Side-chain requirements for a minibinder against a RimJ/RimL family N-acetyltransferase

A protein surface that mixes small nonpolar patches with charged and amide groups poses a chemical problem: a binder must cover the patches without stranding the polar groups that it shields from water. The site considered here, on a RimJ/RimL family protein N-acetyltransferase from Weeksellaceae, is such a surface, formed mainly by two helices and neighbouring strands. All structures and binding effects described below come from computational prediction, not from experiment.

The target sequence is: MILENDFVRLEVLNAAHFKYLKEFVHQVESWKLSTIQVETEKDMEDYINIAIQNYHEKTQIPFVVFDKITQKFVGSTRLYEINSKNKTAKLGYTWYAKEAQGTKVNKSCKFLILDYAFDKLDVQRIEFNADTRNEKSINAMKSIGAEIEGVLRDHTVLPDGYRRDTIVLSILKNDWKNGLKKKLEDKLK

The starting minibinder, of 66 residues, is: MEEVREFAKKIAKELGIKPKSIYIEPLSEERAKDFKKIEEGKYEQVMENAVIFRLNGKPYEAYFKR

Predicted complex (target, then binder):
């Protein structure tokens, strides 16, 4: 499965991507406020192995992001906690190389995945989670029309032992259909 | 696909891998071009539990779940 626009191509993560993703283990700043911990090539291999398994089990759709402008793989993002009964999913596990941050990459990935989720998977709600300290991530989600729902106090323990508060945001299918799709589409022109 | 699964089992045996299950997916030609060792009937180990190979002109990935 491939999702793409003029700026990015999203490929389902597979073992062939390891040769491109292993170089990102040296960019650990992307992991500091995340539950993801990938510090070595072996960690990246294990990360990919788990993602492949979750894809085959139909609980997640992990994407690798190819930047069509720079012609490089630049990161990953995924749909996870896919619940077909409740028609809900989460969008996250998002990390990009430094050079892709502050570009149209994140907005393009969000557009393509949200459109797929709402149109093809018929999900009704997409949820986003972030560390309350992660202002960049929170602002990015708000910029695409996600609404803050609240803060989960003492929600989880990060790999460094810090117990974080988690902010929860969401986009509903009705929001998407009633204006957010067009607003985000216009920002990508 | 029956032939592809048998080839993947042969590779696992050659590598000394005894997987609980084998996941096989088509690989795009765009990704296959990045690997020089996957000519017809050959394979390349790309991770500890994963190989890429070409069989009957088509590229595949096999993932050996432990």
């Amino acid at each position: 499965m491939i999702l793409e626009n003029d700026f990015v191509r999203l490929e389902v993560l597979n073992a062939a991507h390891f040769k491109y993703l292993k170089e990102f283990v040296h960019q650990v700043e992307s992991w500091k406020l995340s539950t993801i911990q990938v510090e070595t090539e072996k960690d990246m291999e294990d990360y990919i192995n788990i993602a492949i398994q979750n894809y085959h089990e139909k609980t997640q759709i992990p994407f690798v992001v190819f930047d069509k402008i720079t012609q490089k793989f630049v990161g990953s993002t995924r749909l996870y906690e896919i619940n077909s009964k409740n028609k809900t999913a989460k969008l996250g596990y998002t990390w990009y190389a430094k050079e892709a941050q502050g570009t149209k990459v994140n907005k393009s990935c969000k557009f393509l995945i949200l459109d797929y989720a709402f149109d093809k998977l018929d999900v009704q709600r997409i949820e986003f989670n972030a560390d309350t300290r992660n202002e960049k991530s929170i602002n990015a989600m708000k910029s695409i029309g996600a609404e803050i729902e609240g803060v989960l106090r003492d929600h989880t323990v990060l790999p460094d032992g810090y117990r974080r508060d988690t902010i929860v945001l969401s986009i509903l299918k009705n929001d998407w259909k009633n204006g957010l799709k067009k607003k985000l589409e216009d920002k990508l022109k | 696909m029956e032939e592809v699964r048998e080839f993947a089992k042969k590779i696992a045996k050659e590598l000394g891998i005894k997987p609980k299950s084998i996941y096989i997916e088509p690989l795009s030609e765009e990704r296959a071009k990045d690997f020089k060792k996957i000519e017809e009937g050959k394979y390349e180990q790309v991770m500890e539990n994963a190989v890429i190979f070409r069989l009957n002109g088509k590229p595949y990935e096999a993932y050996f779940k432990r």

Each variant is compared with the baseline, the best design up to that point.

E61A, in the binder's fourth strand, improves predicted binding. Glu61 lies against target Asn14 and Ala15 and hydrogen bonds to the Ala15 backbone, whereas alanine makes no persistent contact. Binder Tyr63 takes over the bond and packs against Ala15, which suggests that the smaller residue makes room for it. E61A enters the baseline.

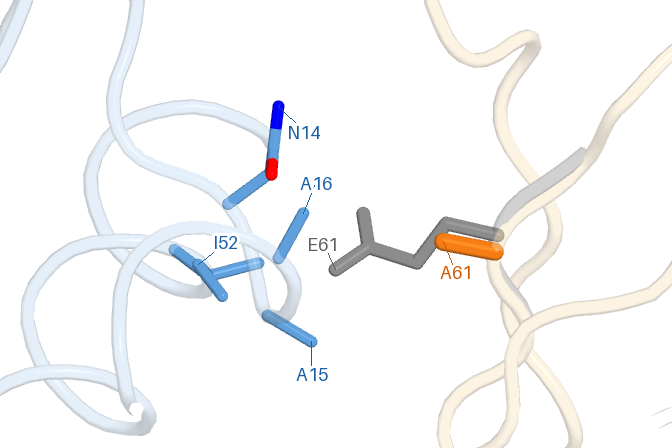
E61A beside target Asn14, Ala15, Ala16 and Ile52, with the old side chain gray, the new one orange and target residues blue. Only one of the repeated predictions is pictured each time, with dashes for its possible hydrogen bonds; the text follows the consensus of the predictions, so the two can differ.

E48S/Y63F scores below the baseline. In a binder loop, Ser48 keeps the backbone hydrogen bond to target Glu45, adds another and removes a like-charge pairing. Phe63 still touches target Ile52 but, lacking the hydroxyl, loses its hold on Ala15. That loss may outweigh any gain in the loop, and the pair is discarded.

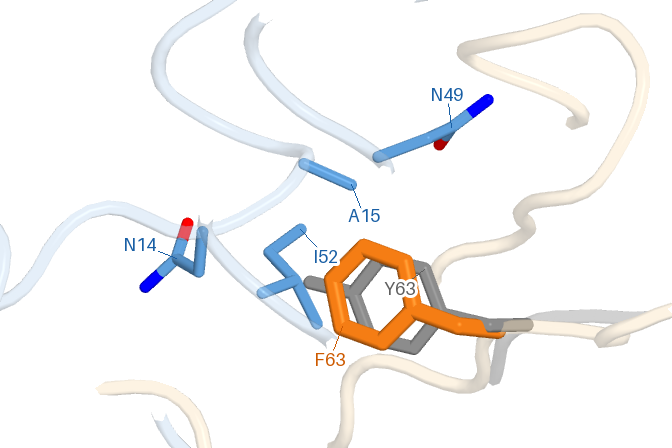
Y63F with target Asn14, Ala15, Asn49 and Ile52.

F35L/I52L leaves predicted binding essentially unchanged. Phe35, in the binder's second helix, rests on target Ala16 and Lys19, contacts that leucine does not sustain. In the third strand, binder Leu52 covers Ala16 as isoleucine does. The aromatic ring appears dispensable here, but the baseline stays as it is.

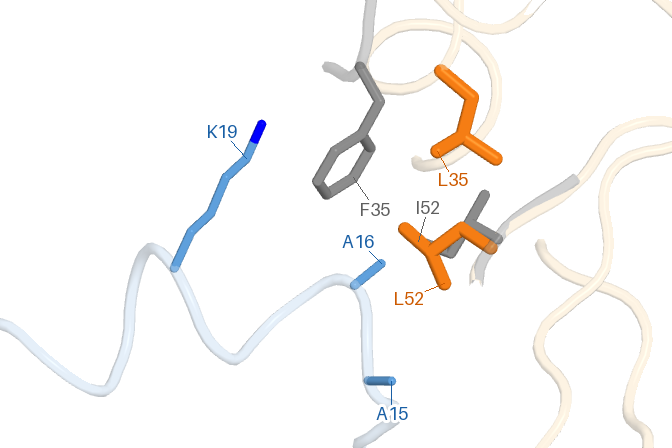
F35L/I52L with target Ala15, Ala16 and Lys19.

D34N/E48Q is predicted to be very harmful. In the baseline, Asp34 of the second helix hydrogen bonds to target Tyr20 and makes a backbone hydrogen bond with Lys19, while binder Glu48 adjoins target Glu45. With both acids replaced by amides, the binder cannot be placed reliably, and neither mutation can be singled out as the cause.

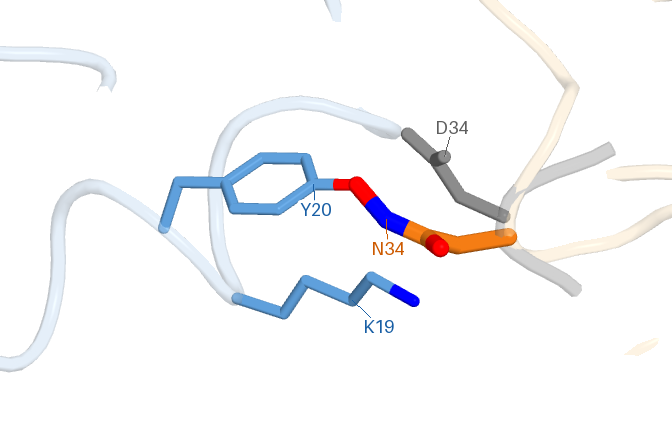
D34N with target Lys19 and Tyr20.

E25D, in the first strand, sharply reduces predicted binding. Binder Glu25 only grazes target Asn14, yet shortening it by a methylene group leaves no well-defined complex. So marginal a contact does not explain the result.

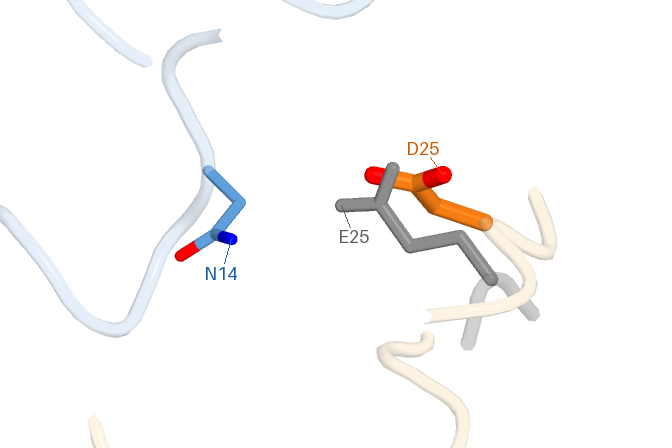
E25D with target Asn14.

R31Y/D34I, both in the second helix, scores below the baseline. Tyr31 hydrogen bonds to target Glu11 and His17 and retains packing on Ala16 and Phe73, but gives up the arginine's salt bridge to Glu11. Ile34 still lies against target Tyr20 but cannot hydrogen bond to it. The charged pair may suit this polar edge better, although the individual contributions are unresolved.

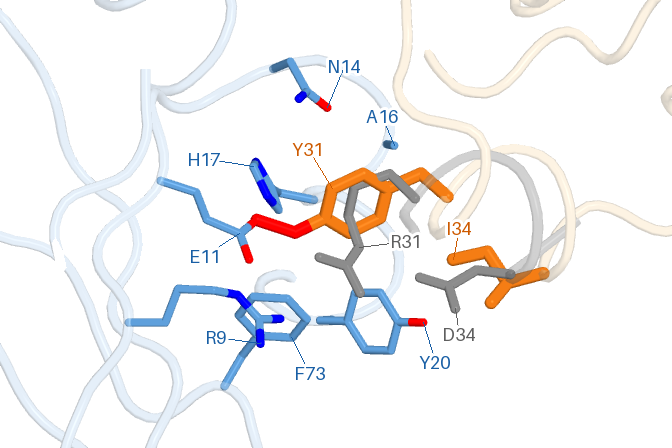
R31Y/D34I with target residues including Glu11, His17, Tyr20 and Phe73.

E48S/A50S is predicted to be helpful. Binder Ser48 again replaces an acid near target Glu45 with a hydrogen bond donor, while position 50, in the third strand, only brushes target Ala15 as either residue. Binder Tyr63 also gains contact with target His56. Relief of repulsion is a plausible explanation, though E48S is not tested alone. Both mutations join E61A in the baseline.

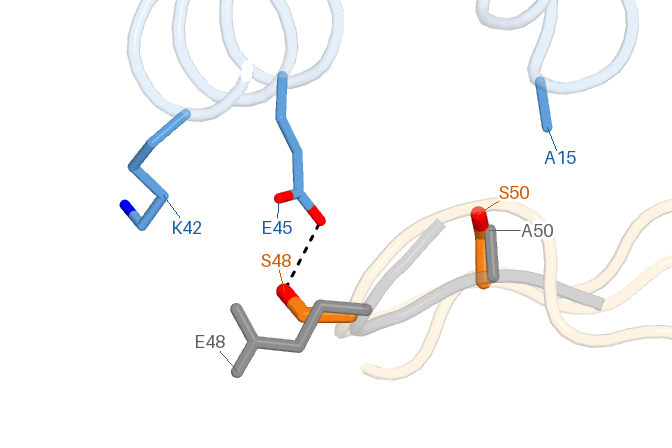
E48S/A50S with target Ala15, Lys42 and Glu45.

With E25D/Y63F, predicted binding is greatly reduced. The variant shortens an acid at the fringe of target Asn14 and His56 and removes the hydroxyl that bonds to the Ala15 backbone. No dependable binding arrangement emerges, so the new contacts cannot be assessed.

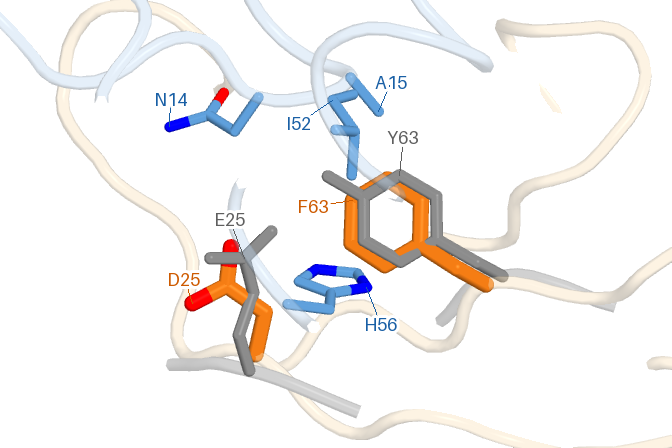
E25D/Y63F laid onto the earlier design's pose, with target Asn14, Ala15, Ile52 and His56.

Y23H/V46L scores far below the baseline. His23, in the first strand, keeps the tyrosine's packing on target His56 and adds a hydrogen bond. Leu46, in the second strand, extends the valine's contact with target Ala15 to Ala16. Meanwhile, binder Ile52 loses Ala16, and binder Glu30 loses a salt bridge to target Arg9. The larger leucine may displace its neighbour, but the histidine could equally be responsible.

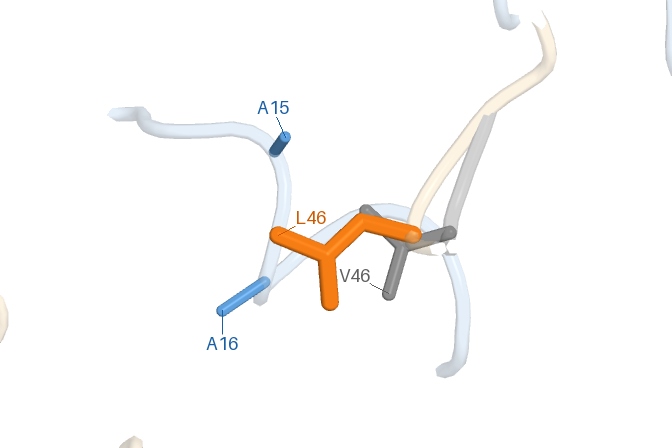
V46L with target Ala15 and Ala16.

A61N is predicted to be strongly harmful. Binder Ala61 scarcely reaches target Ala15, and with asparagine the binder has no reliable placement. Since alanine also scores above glutamate, the likely requirement is a small side chain this close to the target backbone.

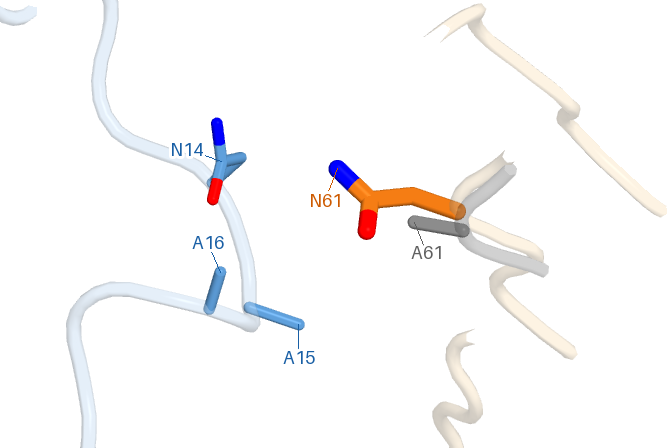
A61N with target Asn14, Ala15 and Ala16.

S48R/S50L markedly reduces predicted binding. Arginine might be expected to pair with target Glu45, but it replaces a serine already bonded there, and leucine adds bulk where binder Ser50 skims target Ala15. Crowding is possible, although the modelled complex is too uncertain to show it.

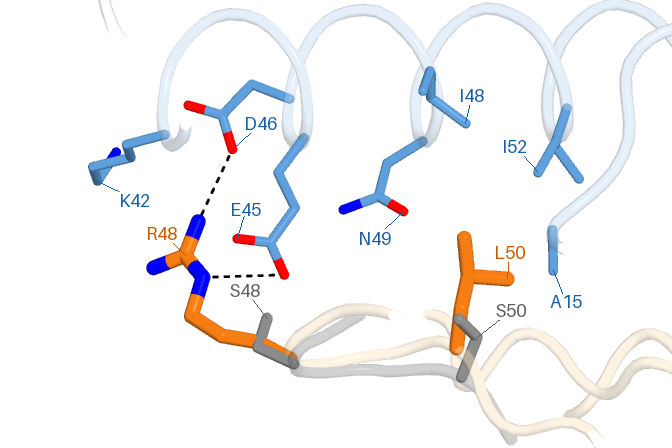
S48R/S50L with target residues including Ala15, Lys42, Glu45 and Asn49.

Y63F alone scores far below the baseline. The ring keeps target Ile52 but trades Ala15 and His56 for Asn49 and Gln53, losing the backbone hydrogen bond. Binder Arg31 also loses contact with target Ala16. This variant isolates the hydroxyl, which probably helps to seat the fourth strand in this baseline.

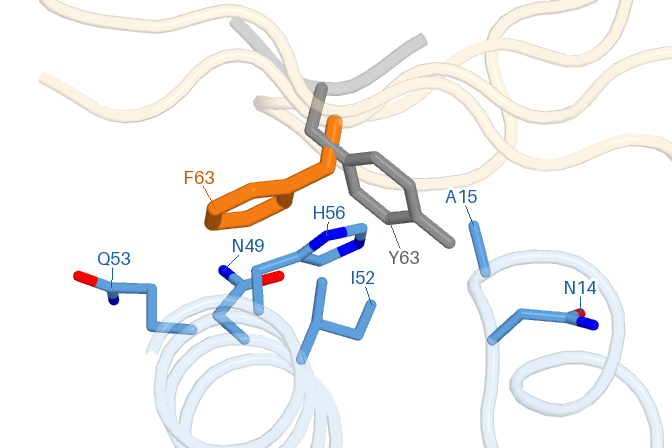
Y63F with target Asn14, Ala15, Asn49, Ile52, Gln53 and His56.

S48D/K65T is predicted to be very harmful. Asp48 gains a salt bridge to target Lys42 but returns a negative charge to the vicinity of Glu45. In the fourth strand, Thr65 loses the lysine's hydrogen bond to target His56, and binder Tyr63 releases target Ala15. The new salt bridge apparently cannot offset these combined changes.

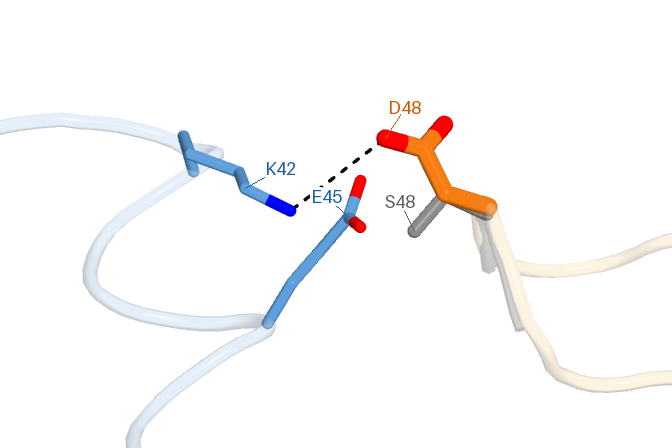
S48D with target Lys42 and Glu45.

For Y23A/M47R, predicted binding is severely reduced. Met47, in the binder's second strand, normally nestles among target Ala15, Phe18, Glu45 and Ile48, and binder Tyr23 leans on target His56. The variant has no trustworthy placement, which could reflect a charge entering a largely nonpolar patch, the missing ring, or both.

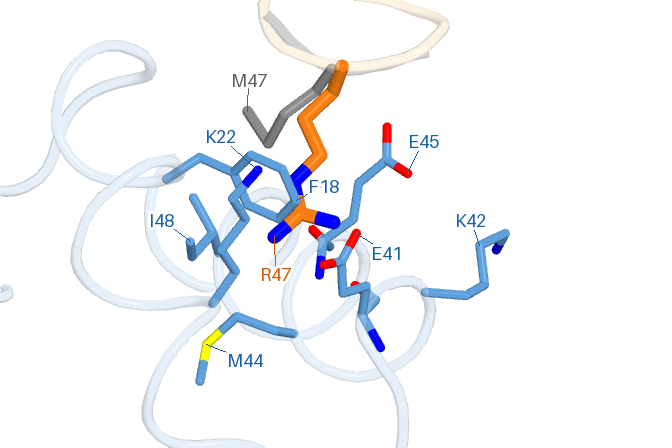
M47R laid onto the earlier design's pose, with target residues including Phe18, Met44, Glu45 and Ile48.

E25D/R54K greatly improves predicted binding. Where Glu25 only grazes target Asn14 and His56, Asp25 packs against both and hydrogen bonds to His56, and binder Tyr23 gains target Ile52 and Gln53. Binder Glu30 trades its salt bridge to target Arg9 for packing, and binder Asp34 loses its backbone bond with target Lys19. Position 54, in the third strand, makes no lasting target contact as either residue. Because E25D alone is predicted to be very harmful in an earlier baseline, its effect seems to depend on Lys54, the serines at 48 and 50, or both; the contacts do not reveal how. Both mutations are kept.

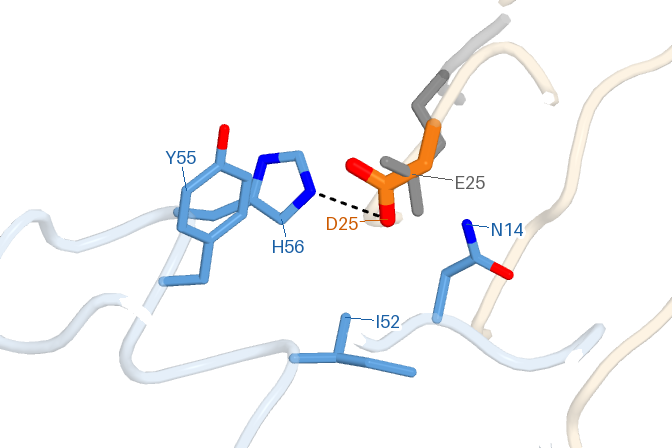
E25D with target Asn14, Ile52, Tyr55 and His56.

The best design overall is E25D/E48S/A50S/R54K/E61A, which scores far above the start and has a confidently predicted interface.

Its sequence is: MEEVREFAKKIAKELGIKPKSIYIDPLSEERAKDFKKIEEGKYEQVMSNSVIFKLNGKPYAAYFKR

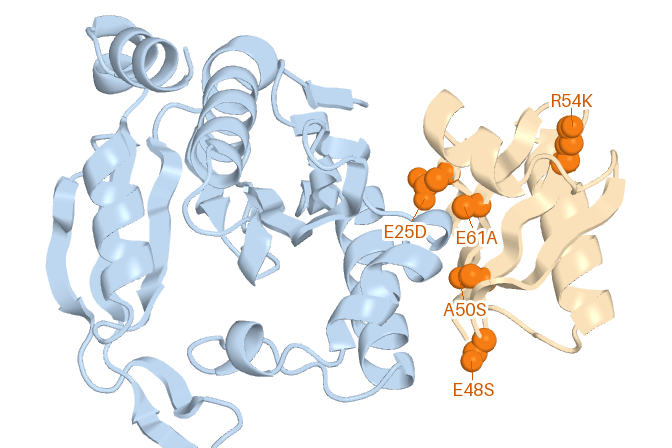
The final complex, with the target pale blue, the binder pale orange and side chains that differ from the start as orange spheres.

The predictions favor a binder that covers target Ala15, Ala16 and the patch around Phe18 with nonpolar side chains, here Val46, Met47 and Ile52, while keeping position 61 small. Leucines at binder positions 35 and 52 are tolerated together. Along the target helix running from Glu45 to His56, they favor a small neutral hydrogen bond donor at binder position 48 and tyrosine at 63, although the tyrosine's bond to Ala15 is absent from the final model. Binder Tyr23 and Lys65 also meet this helix, while Arg31 and Asp34 pair with target Glu11 and Tyr20, respectively; the case for these residues, as for Val46 and Met47, rests on paired mutations. Aspartate at 25, facing target His56, is favored only in the design that also carries Lys54 and both serines. The predictions argue against larger polar residues at 61, phenylalanine at 63, an acid opposite target Glu45, and added bulk at 48 and 50 together.